# Side-chain changes in a nanobody against a bacterial transglycosylase SLT domain-containing protein

The starting design is a 119-residue nanobody (VHH) that meets the target with all three CDR loops. All structures and outcomes here are model-based predictions, untested by experiment.

Target sequence: MKNWSAKFSVPAELIIATICTESSGKPSAKREEPGFKSVASTPNRISTGLMQTLVSTARATLNRDDIDDSWLLQPDNSIQAGTSYIADQRRITGFDPPKVACAYNAGGVYKNASQNNRWRMRQYPIGTGEHCDRYVKWFNDCFLMFKKDGGAPDNSFYALLNKADSHG

Starting nanobody: QVKLQESGGGLVQPGESLTLSCAVSVRISSALLMGWYRQAPGKQREMVASISVAGFTKYLDSVKGRFTVSRDNTKNTVKLQMNSLKPEDTAIYYCNALYYSAFEEDDYWGQGTQVTVSS

In silico complex, binder last:
């Protein structure tokens, strides 16, 4: 089993929150976006697997032209692609959970001033804040699970904050 | 407005080396995939080398072992080290950066830099 959290230096809570928000933990999840015709012609119109990465996004972040939707249905492969994508966006998110949620969903951190969007960041459906609401709840639940039940990897948010407090 | 700035092209003799450099002027997001394409007169543009943010590389078979792509993620700069140049490498070399949103992919291209390897 590969540890993509460690390989890409992405805290585990971010990965788990993404899985829960994007697919509810269902590795068979597949979503054809408007304009989908085929993986060959519209790879940017299909989201697949635990982390619901577009086929085109997976190809770009891993630099592999051979990735298709069946490859992303495998749990380890979906986690590899989605984790690589979160890592790619680190410079614009700083791994701040609301920014990670919105950048993953919208492709970047973009301002959105809609009254119903308390996060003020673009997310889909446009003008809403529901995606980021769900993500932050899952992130907090994961953090508390590590605190209560253990098993936090050394590079998780929980583990890193405990080291800082212990030495602080 | 994303701009790509290539540099480092020129005229060289067979067996010599060149280093191409490309920088992206926009700071709002990281390019997911950066790379180099080339086009010789009368031929289609072809991928020469590409590199992801994490450093995953891909090369055209005819340049493997001679060319090395690298990137500086802090400055969104990509370089192509071209060793053991051959007349067949003569082309205009274009920098490419692929950015994307959730449902869009945006390709950005430089204007190109000429590499000429005398026969």
């Amino acid at each position: 089993m590969k540890n993509w959290s460690a390989k890409f230096s992405v805290p585990a809570e971010l990965i788990i929150a993404t899985i829960c928000t994007e697919s509810s933990g269902k590795p068979s999840a597949k979503r054809e976006e408007p304009g989908f015709k085929s993986v060959a012609s519209t790879p940017n119109r299909i989201s697949t697997g635990l982390m619901q990465t577009l086929v085109s996004t997976a190809r770009a972040t891993l630099n592999r032209d051979d990735i298709d939707d069946s490859w992303l249905l495998q749990p380890d492969n979906s986690i590899q692609a989605g984790t690589s994508y979160i890592a790619d966006q680190r410079r614009i998110t700083g791994f701040d959970p609301p920014k990670v949620a919105c950048a993953y969903n919208a492709g970047g951190v973009y301002k959105n001033a809609s009254q119903n969007n308390r996060w003020r960041m673009r997310q889909y459906p446009i003008g809403t804040g529901e995606h980021c609401d769900r993500y932050v709840k899952w992130f907090n639940d994961c953090f508390l699970m590590f605190k209560k039940d253990g098993g936090a990897p050394d590079n998780s948010f929980y583990a890193l904050l405990n080291k800082a407090d212990s030495h602080g | 407005q994303v701009k790509l700035q290539e540099s480092g092209g020129g005229l060289v003799q067979p067996g010599e080396s060149l280093t191409l450099s490309c920088a992206v002027s926009v700071r709002i997001s990281s390019a997911l995939l950066m790379g180099w394409y080339r086009q010789a007169p009368g031929k289609q543009r072809e991928m020469v080398a590409s590199i992801s943010v994490a450093g995953f590389t891909k090369y055209l078979d005819s340049v493997k072992g001679r060319f090395t792509v690298s990137r500086d993620n802090t400055k969104n700069t990509v370089k192509l080290q071209m060793n053991s140049l051959k007349p067949e490498d003569t082309a205009i070399y274009y920098c490419n950066a692929l950015y994307y949103s959730a449902f869009e992919e945006d390709d950005y291209w430089g204007q190109g830099t000429q590499v000429t390897v005398s026969s």

Numbering is sequential along each chain and follows no antibody scheme. CDR1 lies against target helices at Ala60, Tyr85 and Asp88. CDR2 reaches target Phe8 and the stretch from Leu62 to Asp65, where binder Ser50 hydrogen-bonds to Asn63. CDR3 spans helical target residues Ser56 and Thr57 and nearby loops, while framework Asn73 touches target Arg91. Each variant is compared with its parent, the best design up to that point.

## 1. L33A

Binder Leu33, in CDR1, packs against target Ala60 and Asn63. With L33A, the binder's hold is predicted to loosen greatly. No reliable pose emerges, and alanine is probably too short to fill the space against these residues.

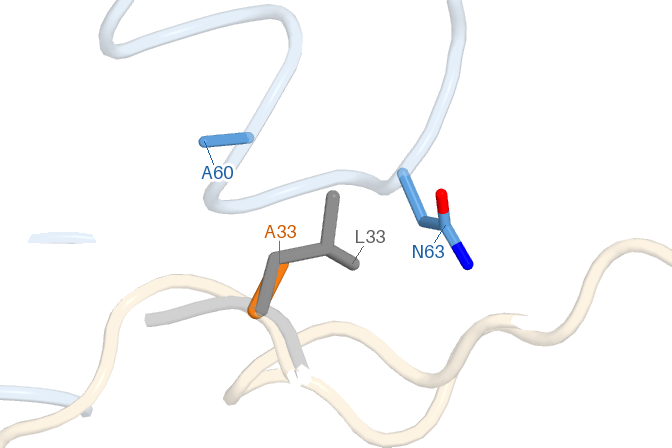
L33A beside target Ala60 and Asn63, with the old side chain gray, the new one orange and target residues blue. The close-ups each come from a single predicted structure, whose polar contacts are dashed; the text goes by what most predictions agree on, which may be fewer bonds.

## 2. L33N

L33N puts an amide in place of the same leucine against target Ala60 and Asn63. The variant is probably a far worse binder. The model cannot place it with confidence. Asparagine is close to leucine in size, which suggests that nonpolar character matters as well as bulk.

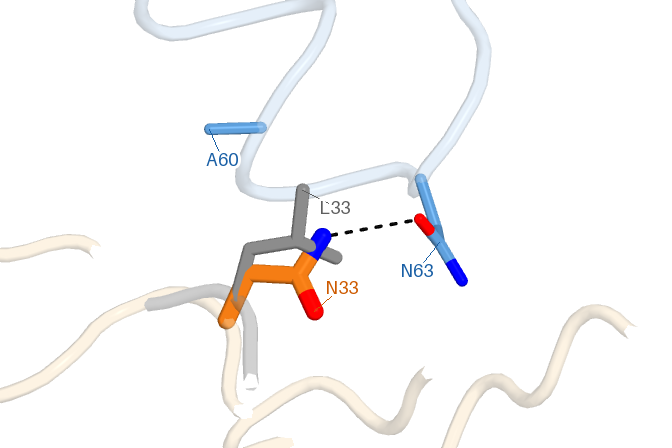
L33N with target Ala60 and Asn63.

## 3. L32S, F56E and S101N

Binder Leu32 (CDR1) packs on target Ala60, Tyr85 and Asp88. Phe56 (CDR2) rests on target Phe8 and Leu62, its backbone hydrogen-bonding to Asn63, and Ser101 (CDR3) grazes target Ala106 and Gly107. The predicted affinity with all three changes trails the parent's.

The binder adopts a different pose: Ser32 hydrogen-bonds to target Ser9, Glu56 contacts Phe8 and hydrogen-bonds to Gln80, and Asn101 meets Leu160. Losing two hydrophobic side chains may undermine the original placement.

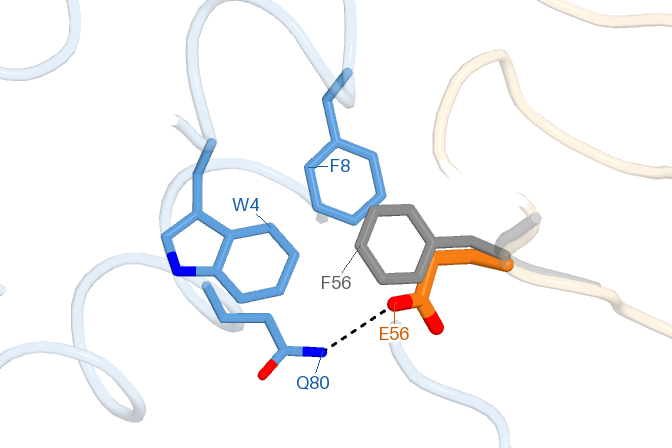
F56E with target Trp4, Phe8 and Gln80.

## 4. K58D

Binder Lys58, in CDR2, forms a salt bridge with target Asp65. The computed outcome for K58D is a large loss. No dependable pose is found, plausibly because two negative charges would now face each other.

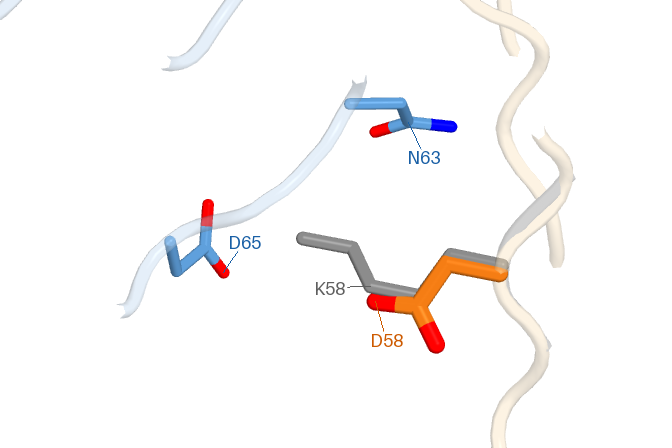
K58D with target Asn63 and Asp65.

## 5. F56P, K58T and Y100R

These changes replace binder Phe56, on target Phe8 and Leu62; Lys58, paired with target Asp65; and CDR3 Tyr100, on target Thr57 and Tyr85. The predicted effect is a much looser hold. The complex has no convincing arrangement. Two aromatic rings and the salt-bridge partner disappear together, so no single change can be blamed.

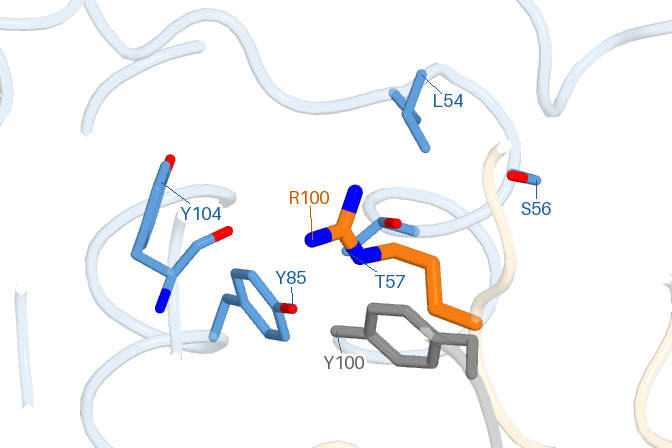
Y100R with target Leu54, Ser56, Thr57, Tyr85 and Tyr104.

## 6. F56M, Y100I and E105S

Binder Phe56 and Tyr100, on the target's Phe8 and Tyr85 patches, change along with CDR3 Glu105, which touches target Asn44 and hydrogen-bonds to Ser56. The resulting binder is expected to bind far less strongly. Its pose is uncertain. Hydrophobicity may not substitute for ring shape, although the shorter residue at 105 could also be responsible.

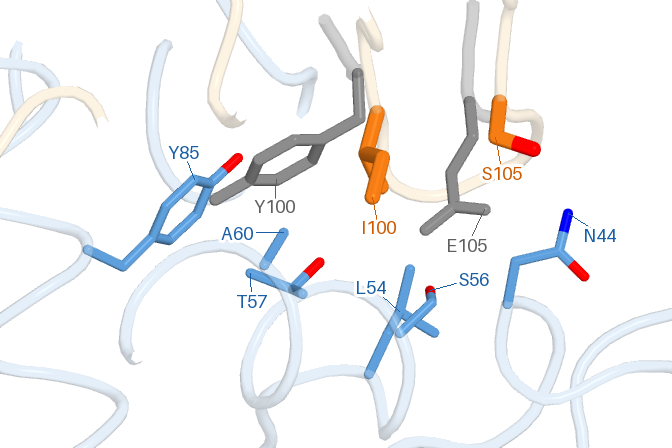
Y100I and E105S with target Asn44, Leu54, Ser56, Thr57, Ala60 and Tyr85.

## 7. F103Y

Binder Phe103, in CDR3, packs against target Glu33 and Tyr124. Provided F103Y is present, the modelled hold tightens, and this variant becomes the parent.

Tyr103 keeps only the Tyr124 contact. Binder Ile28 gains a backbone-to-backbone hydrogen bond with target Val109, while binder Ala102 loses its bond and packing with Ala106. The new hydroxyl has no evident partner, so the benefit may come from the loops resettling.

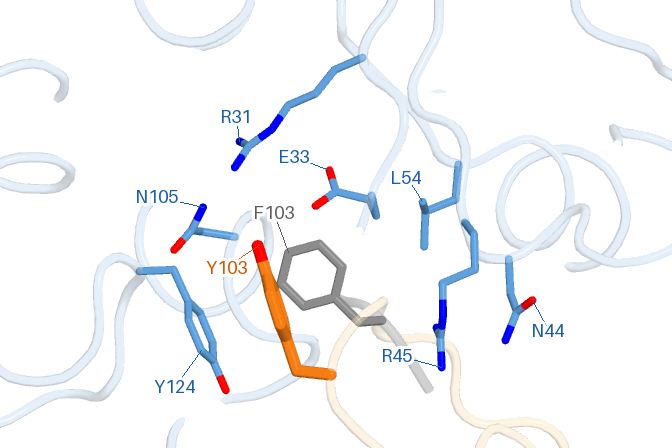
F103Y with target Arg31, Glu33, Asn44, Arg45, Leu54, Asn105 and Tyr124.

## 8. A102G

In this parent, CDR3 Ala102 packs on target Glu33, and its backbone hydrogen-bonds to Arg45. A102G probably makes a much worse binder.

Gly102 only brushes target Leu54, Ala106 and Gly107. Binder Ser29 gains target Arg91 and Tyr103 gains Glu33, but Ile28 leaves Val109 and Tyr110, and Ser30 loses its bond to Asp88. In this sequence context, glycine's flexibility may shift CDR3 and unseat CDR1.

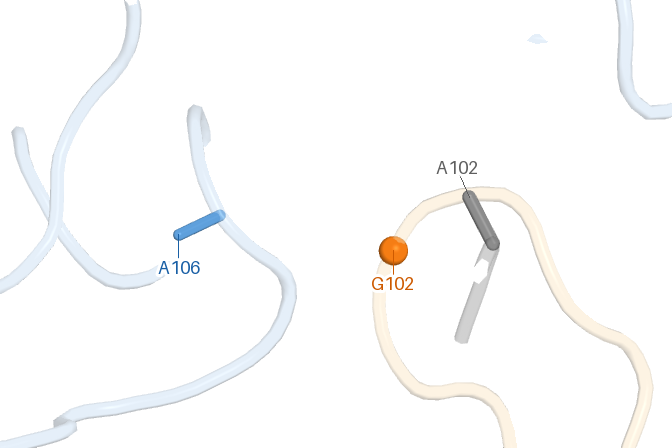
A102G with target Ala106.

## 9. L32N, V53S and D106K

Binder Leu32 now lies on target Thr57, Ala60, Tyr85 and Asp88. Val53 (CDR2) also touches Asp88, and Asp106 (CDR3) skims target Asn44. The computed affinity of this variant falls far below the parent's.

Ser53 retains Asp88, but Asn32 and Lys106 make no lasting contact. Binder Tyr100 gains target Thr61, Tyr85 and a hydrogen bond to Asp88, while Ile28 loses its Val109 bond. Lost leucine packing is a plausible cause, though not isolated here.

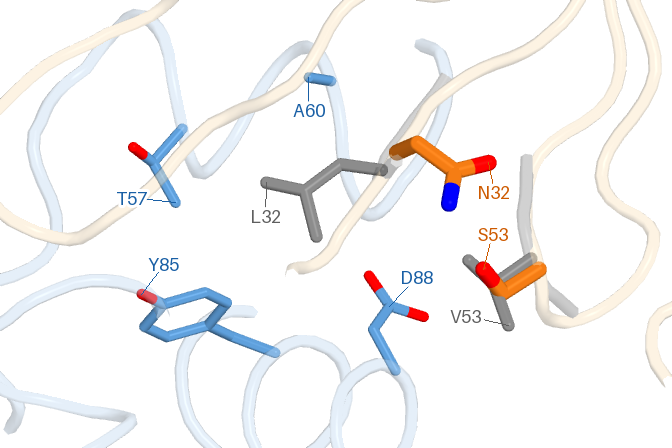
L32N and V53S with target Thr57, Ala60, Tyr85 and Asp88.

## 10. I51Q, K58R and Y103L

Binder Ile51 (CDR2) lightly touches target Asn63, Lys58 contacts Asn63 and pairs with Asp65, and Tyr103 rests on target Tyr124. Against the parent, the predicted result is a heavy loss. No credible pose remains. Arginine preserves the charge at 58, so its shape or the other changes may be at fault.

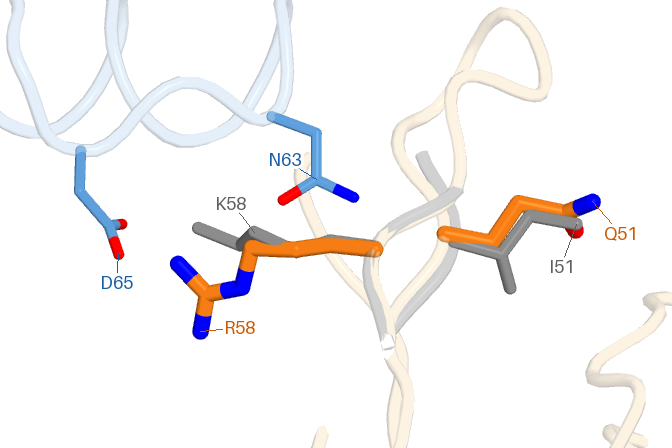
K58R and I51Q with target Asn63 and Asp65.

## 11. I28L

Binder Ile28, in CDR1, bonds backbone to backbone with target Val109 and packs on Tyr110. The modelled effect of I28L is a looser hold.

Leu28 makes no stable contact. Binder Ser30 loses target Asp88 and Leu32 loses Ala60, although Tyr100 gains Thr61 and Tyr85. Isoleucine's branching near the backbone may help shape CDR1.

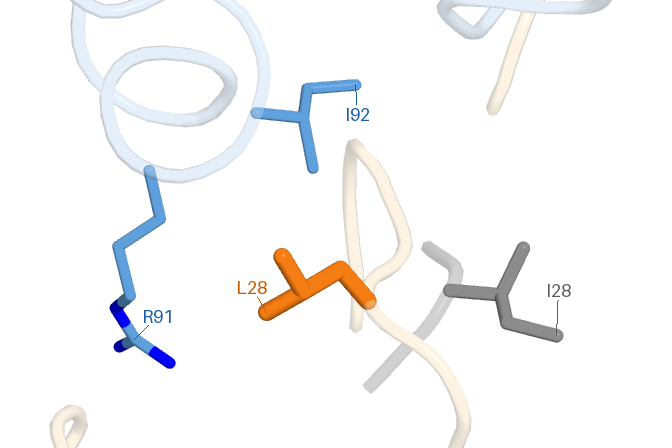
I28L with target Arg91 and Ile92.

## 12. S30V

Binder Ser30, in CDR1, hydrogen-bonds to the backbone of target Asp88. With S30V, the nanobody is predicted to bind more strongly, and the change is carried forward.

Val30 packs on target Ile92, and binder Tyr100 regains Tyr85. Covering a hydrophobic helix residue apparently outweighs the lost hydrogen bond.

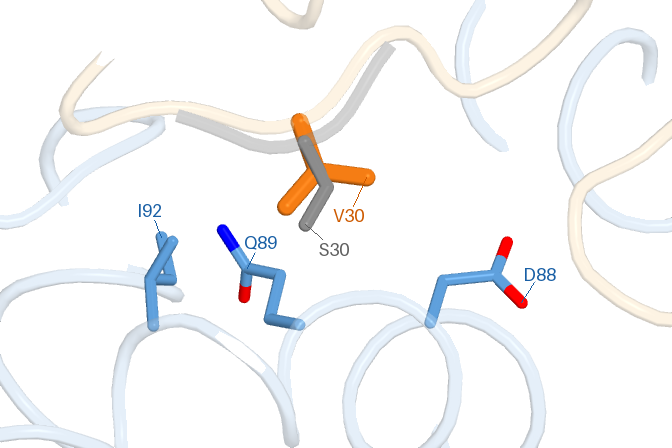
S30V with target Asp88, Gln89 and Ile92.

## 13. L32Y

Binder Leu32 sits against target Thr57, Ala60 and Tyr85. With L32Y present, the hold is expected to slacken sharply. Tyr32 finds no steady partner, and binder Ile28 slips off target Tyr110. The ring is probably a poor fit for a space that suits leucine.

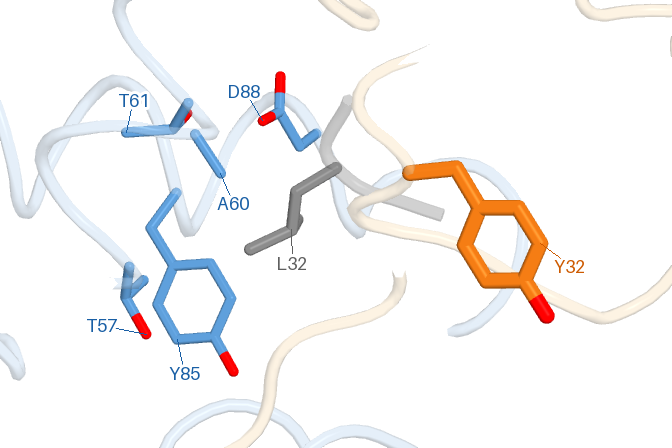
L32Y with target Thr57, Ala60, Thr61, Tyr85 and Asp88.

## 14. M34R

Binder Met34, in CDR1, has no consistent target contact. M34R is likely a far worse binder in the model. It yields no trustworthy pose, which contacts do not explain. This position usually points into a nanobody's core, where a charge could disturb the fold.

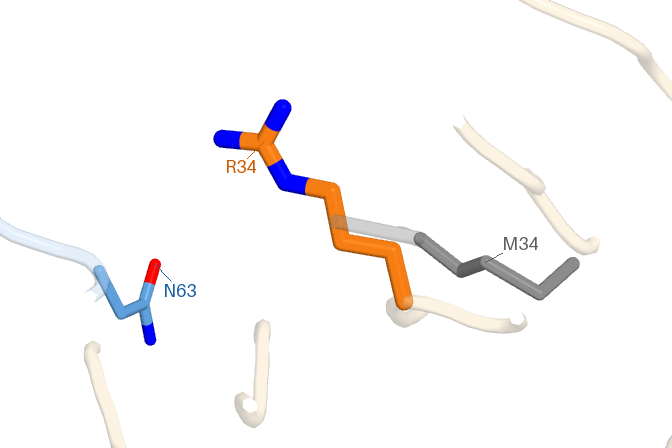
M34R with target Asn63.

## 15. S29Q

Binder Ser29, in CDR1, grazes target Ile92, Gly107, Gly108 and Tyr110. The predicted affinity with S29Q roughly equals the parent's, and the change is not kept. Gln29 packs on and hydrogen-bonds to Tyr110, but the cost of fixing a flexible polar side chain may offset this.

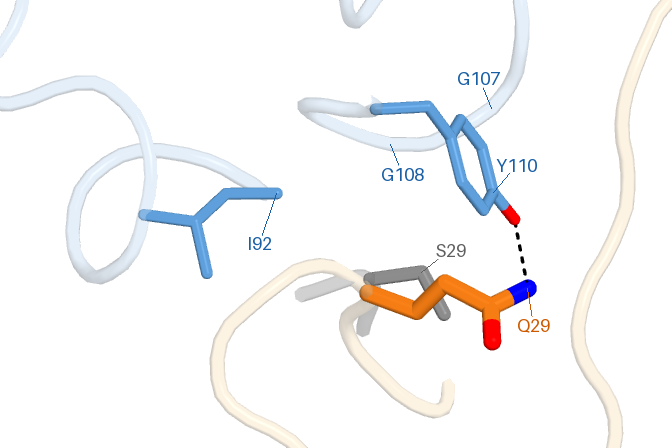
S29Q with target Ile92, Gly107, Gly108 and Tyr110.

## 16. L33E

Binder Leu33 still rests on target Ala60 and Asn63. For L33E, the computed outcome is a severe loss. No firm pose is obtained. As with alanine and asparagine, the likely reason is lost nonpolar packing, here compounded by a charge.

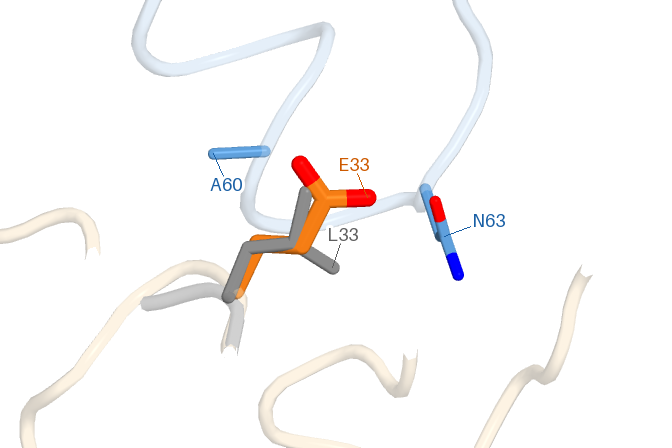
L33E with target Ala60 and Asn63.

## 17. L98K, A102G and D106Y

All three changes fall in CDR3. Binder Leu98 skims target Ala60, Ala102 bonds through its backbone to target Arg45, and Asp106 has no steady contact. The predicted effect is a tighter hold, and all three are kept.

Gly102 forms a backbone-to-backbone hydrogen bond with target Ala106, while Lys98 and Tyr106 make no lasting contact. Binder Tyr100 gains target Ser56 and loses Tyr85. Tyr103 trades target Tyr124 for Glu33 and a backbone bond to Asn44. A102G alone fared badly in variant 8, so its companions, or the intervening S30V, may allow a different loop arrangement.

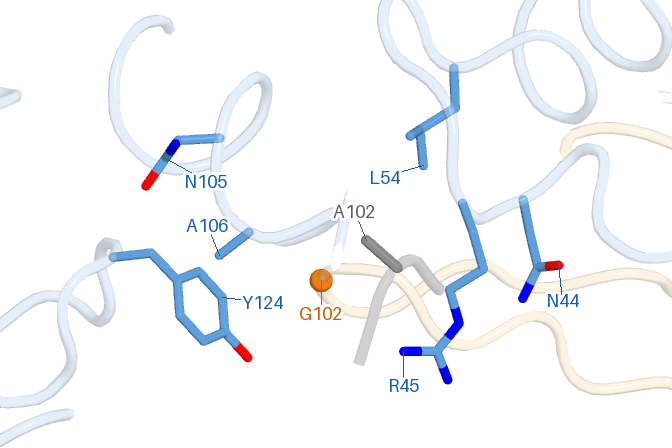
A102G with target Asn44, Arg45, Leu54, Asn105, Ala106 and Tyr124.

## What this target wants from a binder

The best design overall is variant 17, carrying S30V, L98K, A102G, F103Y and D106Y. It has a confidently modelled interface and is predicted to bind far better than the starting design.

Final nanobody: QVKLQESGGGLVQPGESLTLSCAVSVRISVALLMGWYRQAPGKQREMVASISVAGFTKYLDSVKGRFTVSRDNTKNTVKLQMNSLKPEDTAIYYCNAKYYSGYEEYDYWGQGTQVTVSS

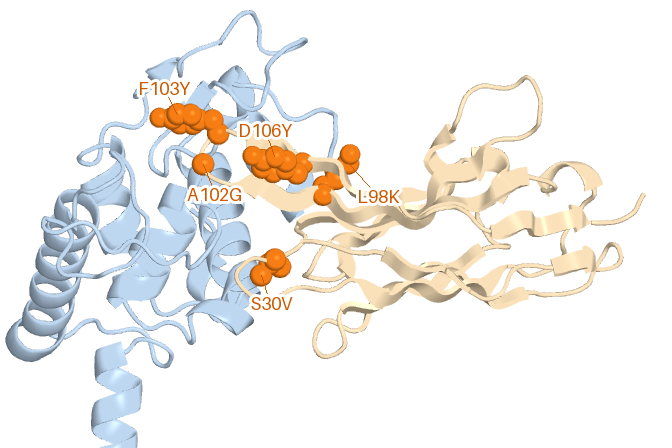
The final complex, with the target pale blue, the binder pale orange and side chains that differ from the start as orange spheres.

The predictions favor aliphatic side chains in CDR1: Ile28 at target Val109 and Tyr110, Val30 on Ile92, and Leu32 and Leu33 around Ala60. In CDR2 they favor Lys58 opposite target Asp65. Binder Ser50 hydrogen-bonds to target Asn63 and Phe56 covers Phe8 and Leu62, though neither is tested alone.

In CDR3, the favored arrangement puts Tyr100 on target Ser56 and Ala60, and Gly102 against the Ala106 backbone. Binder Tyr103 hydrogen-bonds to target Glu33 and packs on Pro34 and Arg45, while binder Glu104 forms a salt bridge with Arg45.

The predictions argue against leucine at binder position 28, tyrosine at 32, small or polar residues at 33, arginine at 34 and aspartate at 58. Glycine at 102 is favored only alongside the other changes in the final design.